The starting design is a 90-residue helical minibinder that takes up no reliably predicted position on its target, cytochrome b pre-mRNA-processing protein 3 from Cohaesibacter. All structures and binding outcomes here are computational estimates, and none has been measured.

Target: MIFNLFKSKAQKREEIADDLYRQIVAAARQPEFYLSYAVEDSVTGRFEMIVLHAYVFFYRMKSETAENRELSQAVFGRFFQDMDDSLREQGVGDLSVPKKIKKMAQSFYGHAEAYDKARDQGVEALAIALSRNIYGEESKPCPEAAGLARYILACDEKLKLQSMEDFSKGELNFPEIGPFQAH

Starting binder: MSEILRELVEFSFEAYEAASSSGGGDVLKENPLVQILIAMAKSVMRAKESGDDDDDDDDDEEFYELLEELKNAPEEDRYEILKRLRDLFR

The predicted pose of the binder on its target:
């Protein structure tokens, strides 16, 4: 039964994508986000933090290589499968789940576009985008959003230290977030 | 005819066109609208499996065949397949 023990390339990719996605979720669930950073500890707030960390991963994975694109696509698929499962487990009616998934995808696109544009303009613009997308602050960034902007830049720096080989082993190293310090 | 599937296809086509017109290199171009469309379609399929019988779903077969083609397509072919998906729901 030797051939039954070999996994296809696609099966290995799906397992790696699951490992990467679990690390995205673990990073998004760090308690300080919901404590001193004052992200609302609700379904919406937890979703926004998963979106943020997924966006950071996809930003790092930008590449012309087919391998990078295939892995990113697998992580995307896993992300939306998790959203579908979570909504149904929360008792959302089966006919309502597709509509909510559409709205989540629209939110993901809007947020990712805002973060891409903000990065081109600098850390202050990123704080404004984070304040709007995570905290709902329209007029000026809250201090916690400036802290998140610096955390996102730290994520970028740490992920730059990882190779494609690391990601292909399912290894994704987000920094730990410490308490927010206004001064 | 599934109104939800039409909305998903229209959303995906609009997002693809917006990403293509904005220029190079952003996350949206490389992280595929295709996977979002596939995820939404799977969500519709799961809803149908759990719910009452709808009307005849023969149109859904062509839709899912096009989705499988889209899933396997090189990036340069995706726009044409998305157009075929949109035209299916005219």
């Amino acid at each position: 039964m030797i051939f039954n023990l070999f996994k296809s390339k696609a099966q290995k990719r799906e397992e790696i994508a699951d490992d990467l996605y679990r690390q995205i979720v673990a990073a998004a669930r760090q308690p300080e986000f919901y404590l001193s950073y004052a992200v609302e500890d609700s379904v919406t707030g937890r979703f926004e933090m998963i979106v943020l960390h997924a966006y950071v991963f996809f930003y790092r994975m930008k590449s012309e290589t087919a391998e990078n694109r295939e892995l990113s696509q697998a992580v995307f698929g896993r992300f939306f499968q998790d959203m579908d499962d979570s909504l149904r487990e929360q008792g959302v009616g089966d006919l309502s789940v597709p509509k909510k998934i559409k709205k989540m995808a629209q939110s993901f696109y809007g947020h990712a576009e805002a973060y891409d544009k903000a990065r081109d303009q600098g850390v202050e613009a990123l704080a404004i985008a984070l304040s709007r997308n995570i905290y709902g602050e329209e007029s000026k960034p809250c201090p916690e959003a400036a802290g998140l902007a610096r955390y996102i830049l730290a994520c970028d720096e740490k992920l730059k230290l990882q190779s494609m080989e690391d990601f292909s082993k399912g290894e994704l190293n987000f920094p730990e977030i410490g308490p927010f310090q206004a001064h | 005819m599934s109104e939800i599937l039409r909305e998903l296809v229209e959303f995906s086509f609009e997002a693809y066109e917006a990403a293509s017109s904005s220029g190079g290199g952003d996350v949206l171009k490389e992280n595929p609208l295709v996977q979002i469309l596939i995820a939404m379609a799977k969500s519709v399929m799961r809803a149908k499996e759990s719910g009452d019988d709808d009307d005849d779903d023969d149109d859904d077969e062509e839709f899912y065949e096009l989705l499988e083609e889209l899933k396997n397509a090189p990036e340069e072919d995706r726009y044409e397949i998305l157009k075929r998906l949109r035209d299916l729901f005219r």

## Design 1: positions 8 and 11

The binder's first helix receives methionine in place of Leu8 and tryptophan in place of Phe11, neither of which has defined contacts yet. When the pair is modeled, the complex is stabilized, and this design becomes the running best. Met8 lies against target Lys102 and Gln106, and Trp11 against Gln106 and Tyr109. The longer chain and broader ring may cover this target helix better, although their contributions cannot be separated.

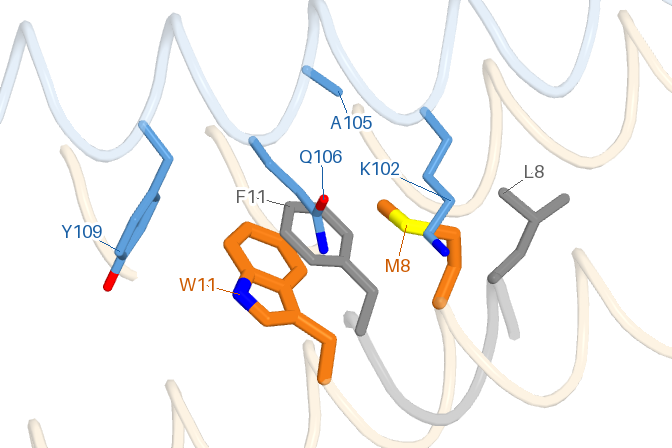
Methionine in place of Leu8 and tryptophan in place of Phe11 near target Lys102, Gln106 and Tyr109, with old side chains gray, new ones orange and target residues blue. Only one of the repeated predictions is pictured each time, with dashes for its possible hydrogen bonds; the text goes by what most predictions agree on, which may be fewer bonds.

## Design 2: position 8

This design has glutamine in place of Met8, which touches target Lys102 and Gln106. The variant seems, by prediction, to bind far less strongly than the running best. No dependable pose remains. Glutamine is similar in length but polar, suggesting that this site favors a nonpolar group against the hydrocarbon portion of Lys102.

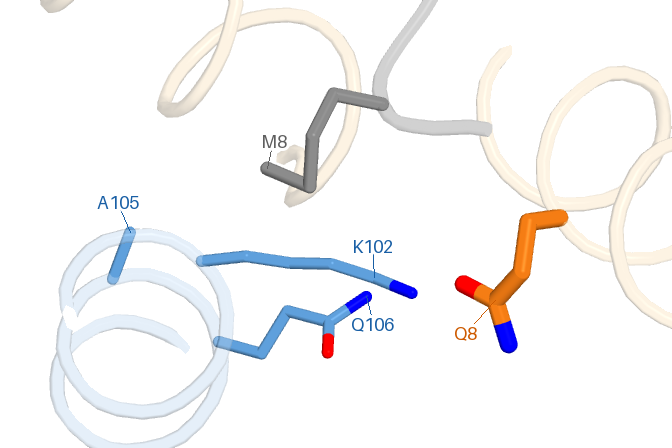
Glutamine in place of Met8, overlaid on the earlier pose, with target Lys102, Ala105 and Gln106.

## Design 3: position 33

The second helix takes methionine in place of Leu33, which rests on target Tyr109. The predicted interaction suffers. Met33 makes no consistent target contact, and binder Met8 loses Gln106. Branched leucine may sit more steadily against the ring than flexible methionine does.

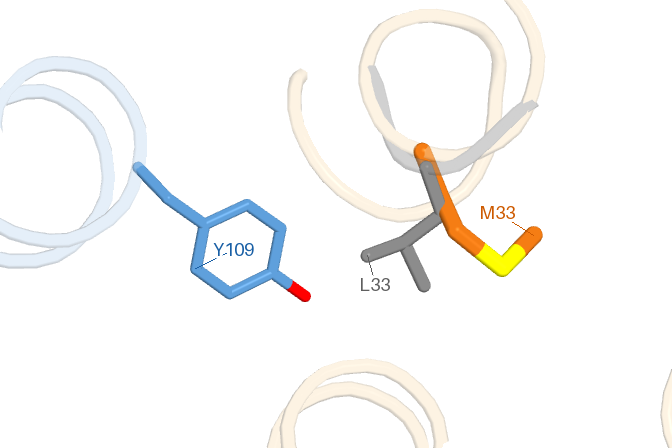
Methionine in place of Leu33, with target Tyr109.

## Design 4: positions 11 and 46

Here the mutations are histidine in place of Trp11 and glutamate in place of Arg46. Trp11 touches target Gln106 and Tyr109, while Arg46 forms salt bridges with Asp84 and Asp85 and lies against the like-charged Arg88. The computed effect on binding, judged against the running best, is a large reduction, leaving no settled pose. Histidine offers less ring surface, and glutamate would face acidic residues, so either could be responsible.

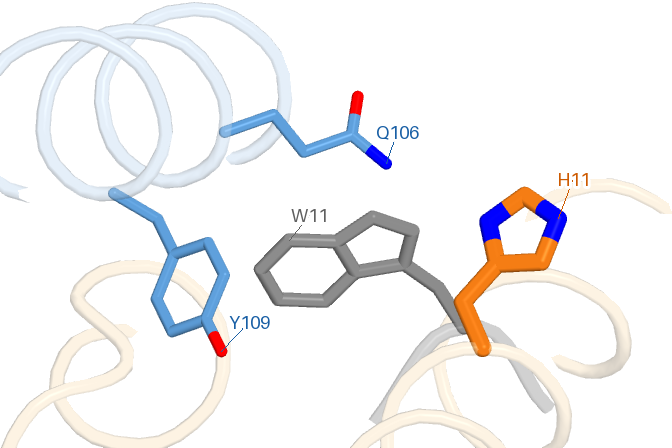
Histidine in place of Trp11, overlaid on the earlier pose, with target Gln106 and Tyr109.

## Design 5: positions 7 and 36

This design combines alanine in place of Glu7, the salt-bridge partner of target Lys102, with arginine in place of Ile36, which contacts Phe76 and Ala105. Predicted affinity sinks far below the running best, and the binder's placement becomes uncertain. Losing the charge pair, introducing charge into a hydrophobic patch, or both could explain this.

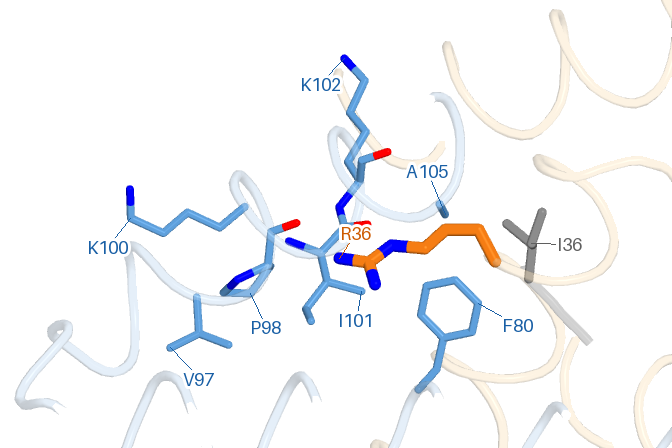
Arginine in place of Ile36, overlaid on the earlier pose, with target Phe80, Ile101, Lys102 and Ala105.

## Design 6: positions 12 and 43

The binder receives methionine in place of Ser12, which has no regular target contact, and alanine in place of Ser43. Ser43 hydrogen-bonds to target Asp84, makes a backbone hydrogen bond with Arg88 and touches Pro98. When these mutations are modeled, the complex is greatly destabilized and has no reliable pose. Removing the hydroxyl beside Asp84 is a plausible cause, but the added bulk at position 12 may also matter.

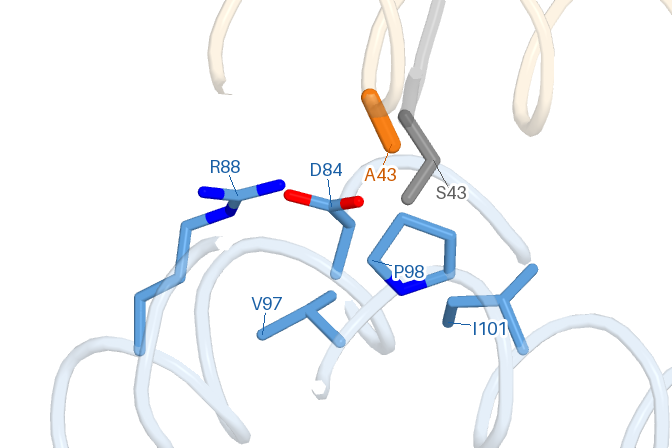
Alanine in place of Ser43, overlaid on the earlier pose, with target Asp84, Arg88 and Pro98.

## Design 7: position 75

The fourth helix takes proline in place of Glu75, which makes no lasting target contact. This variant is predicted to bind more strongly than the running best, and replaces it. Pro75 rests against target Arg69. Proline restricts the backbone and may steady the start of this helix while offering a small packing surface.

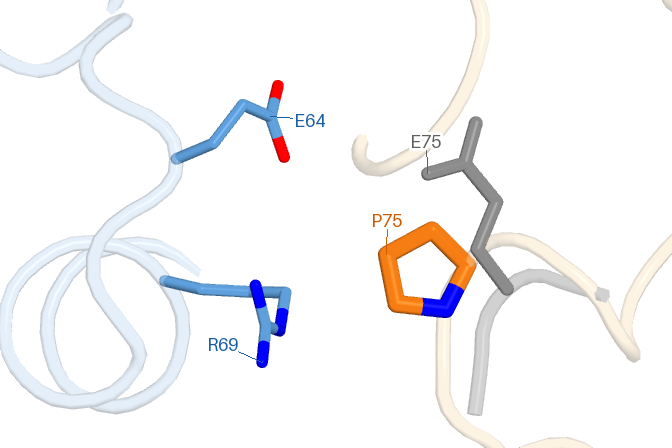
Proline in place of Glu75, with target Glu64 and Arg69.

## Design 8: position 33

Methionine in place of Leu33, the neighbor of target Tyr109, now joins Pro75. The modeled interaction suffers severely. Met33 keeps the Tyr109 contact this time, while binder Met8 loses Gln106 and binder Arg78 moves away from the like-charged target Arg69. These shifts do not explain so large a drop, but both backgrounds favor leucine.

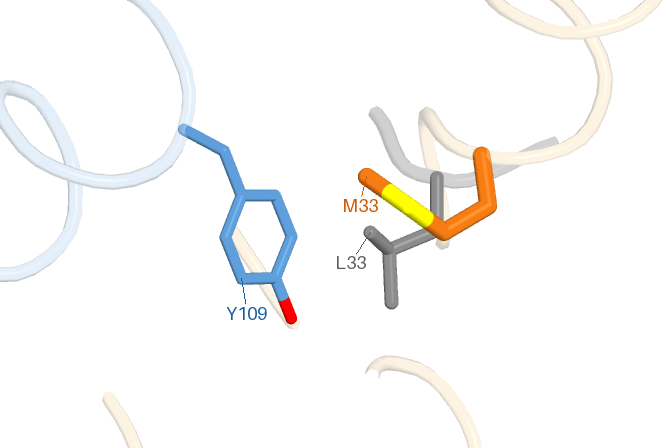
Methionine in place of Leu33, with target Tyr109.

## Design 9: position 15

This design has aspartate in place of Ala15, a first-helix residue touching target Tyr109. The predicted effect on binding is a large reduction from the running best, and no clear pose emerges. Aspartate probably pays a cost for shedding water beside the aromatic ring, and it also favors helices less than alanine does.

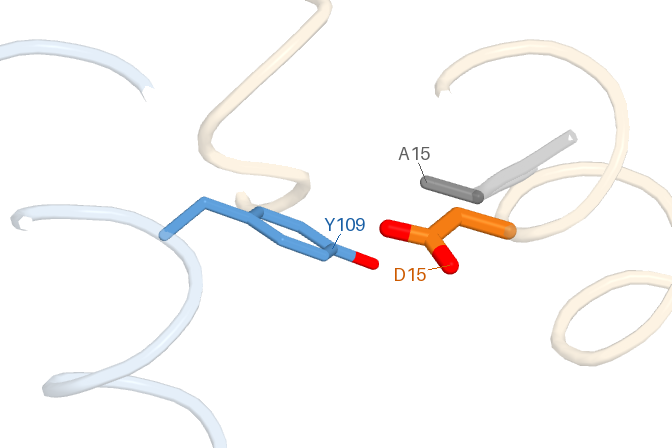
Aspartate in place of Ala15, overlaid on the earlier pose, with target Tyr109.

## Design 10: positions 4 and 32

The mutations are leucine in place of Ile4, which touches target Pro98, Lys99 and Lys102, and isoleucine in place of Pro32, which touches Phe76. Predicted affinity rises far above the running best, and both mutations are carried forward.

Leu4 keeps Pro98 and Lys99 but leaves Lys102, while Ile32 reaches Phe76, Phe108 and Tyr109. Elsewhere, binder Leu28 gains Tyr59 and Lys62, and Met8 trades Gln106 for Pro98. Binder Ala15 loses Tyr109, and Ile36 loses Phe80. Fuller coverage of the aromatic patch is a likely reason for the gain, although neither mutation is tested alone.

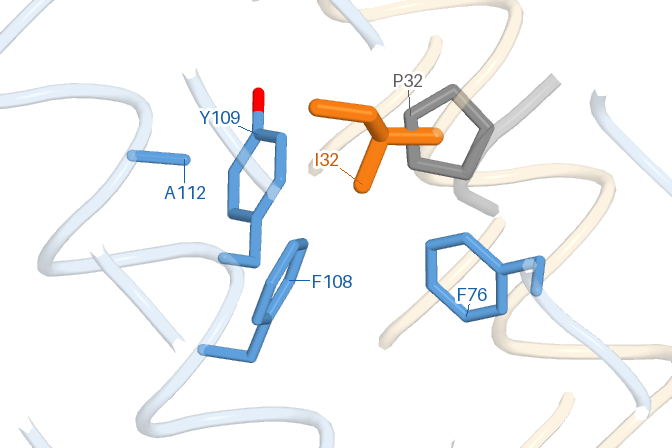
Isoleucine in place of Pro32, with target Phe76, Phe108, Tyr109 and Ala112.

## Design 11: positions 36 and 53

This design pairs leucine in place of Ile36, which contacts target Phe76, Ala105 and Tyr109, with valine in place of Asp53, a loop residue with no stable target contact. When they are modeled, the complex is essentially unaffected, and the running best stands. Leu36 adds Phe80 and Phe108, and Val53 grazes Leu95, but binder Ala47 loses Leu95 and Ser50 loses its packing against Asp94. The gains and losses may offset each other.

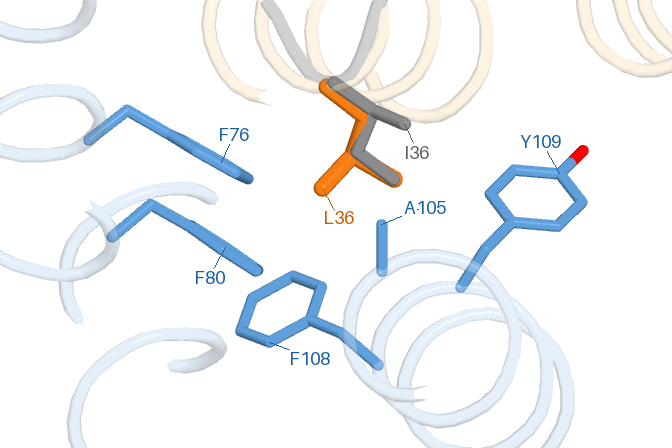
Leucine in place of Ile36, with target Phe76, Phe80, Ala105, Phe108 and Tyr109.

## Design 12: position 29

The second helix takes leucine in place of Lys29, which lies against target Tyr109 and Glu113 and forms a salt bridge with the latter. The variant seems, by prediction, to bind about as strongly as the running best and is not kept. Leu29 touches the same residues without the salt bridge, and binder Ile32 loses Tyr109. Packing may therefore matter more than charge here.

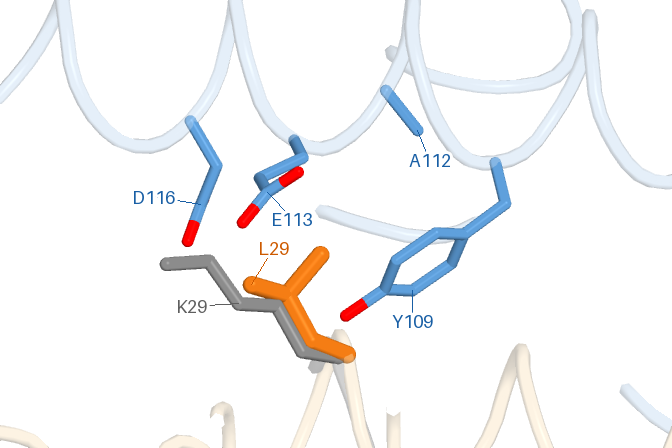
Leucine in place of Lys29, with target Tyr109, Ala112, Glu113 and Asp116.

## Design 13: position 36

Leucine in place of Ile36, the partner of target Phe76, Ala105 and Tyr109, now appears alone. The computed interaction is about unchanged, so isoleucine stays. Leu36 retains those contacts and adds Phe80, while binder Ile32 loses Tyr109. The patch appears to accept either branched hydrophobic shape.

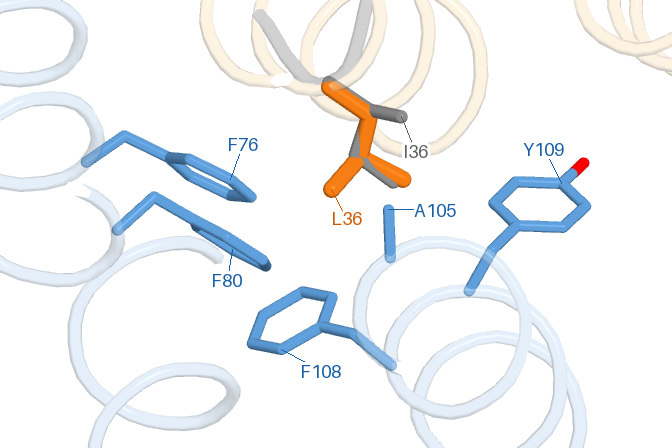
Leucine in place of Ile36, with target Phe76, Phe80, Ala105, Phe108 and Tyr109.

## Design 14: positions 4 and 50

The binder receives methionine in place of Leu4, which touches target Pro98 and Lys99, and leucine in place of Ser50, which touches and hydrogen-bonds to Asp94. The predicted effect on binding is neutral, and neither mutation is retained. Met4 keeps the same partners, and Leu50 contacts Asp94 without the hydrogen bond. That bond appears dispensable, unless Met4 compensates for it.

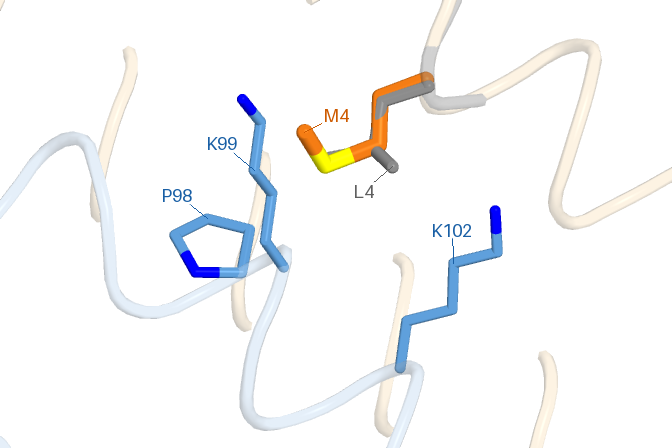
Methionine in place of Leu4, with target Pro98, Lys99 and Lys102.

## Design 15: positions 35 and 43

This design has valine in place of Gln35, which contacts target Gln73 and Phe76, and histidine in place of Ser43, which hydrogen-bonds to Asp84 and touches Pro98 and Ile101. Expected affinity sinks far below the running best, with no well-defined pose. Histidine may crowd the serine's site, while valine is shorter and less suited to a helix than glutamine. Both designs that replace Ser43 fare poorly, but each carries another mutation.

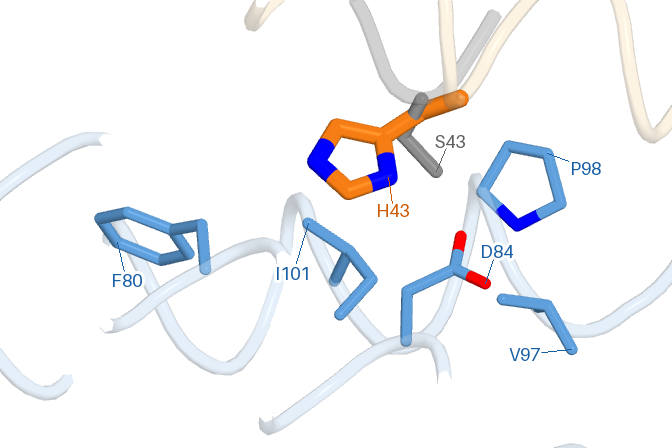
Histidine in place of Ser43, overlaid on the earlier pose, with target Phe80, Asp84, Pro98 and Ile101.

## The final design

Design 10 is the best overall, carrying Leu4, Met8, Trp11, Ile32 and Pro75. Its interface is confidently modeled, and its predicted binding far exceeds that of the starting design.

Final binder: MSELLREMVEWSFEAYEAASSSGGGDVLKENILVQILIAMAKSVMRAKESGDDDDDDDDDEEFYELLEELKNAPPEDRYEILKRLRDLFR

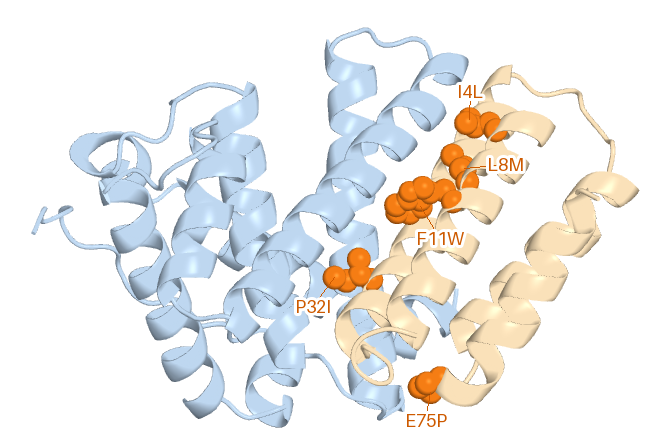
The final complex, with the target pale blue, the binder pale orange and side chains that differ from the start as orange spheres.

## What the target favors

The predictions favor hydrophobic coverage of target Phe76, Phe80, Ala105, Phe108 and Tyr109 by the binder's second helix. This comes from isoleucine at 32, leucine at 33 and isoleucine or leucine at 36, supported by Ala39 and Met40, with Leu28 extending to target Tyr55, Phe58 and Tyr59. The first helix covers the target surface from Pro98 to Tyr109 with leucine or methionine at 4, methionine at 8 and a large aromatic at 11. Proline at 75 adds a contact with target Arg69.

Polar pairings link binder Glu7 to target Lys102, Ser43 to Asp84, and Arg46 to Asp84 and Asp85. These seem worth preserving, although each is altered only alongside another mutation. The salt bridge at binder position 29 and the hydrogen bond at 50 appear less important.

The predictions most clearly disfavor glutamine at binder position 8, aspartate at 15 and methionine at 33. Paired mutations also suggest avoiding histidine at 11, arginine at 36 and an acidic residue at 46.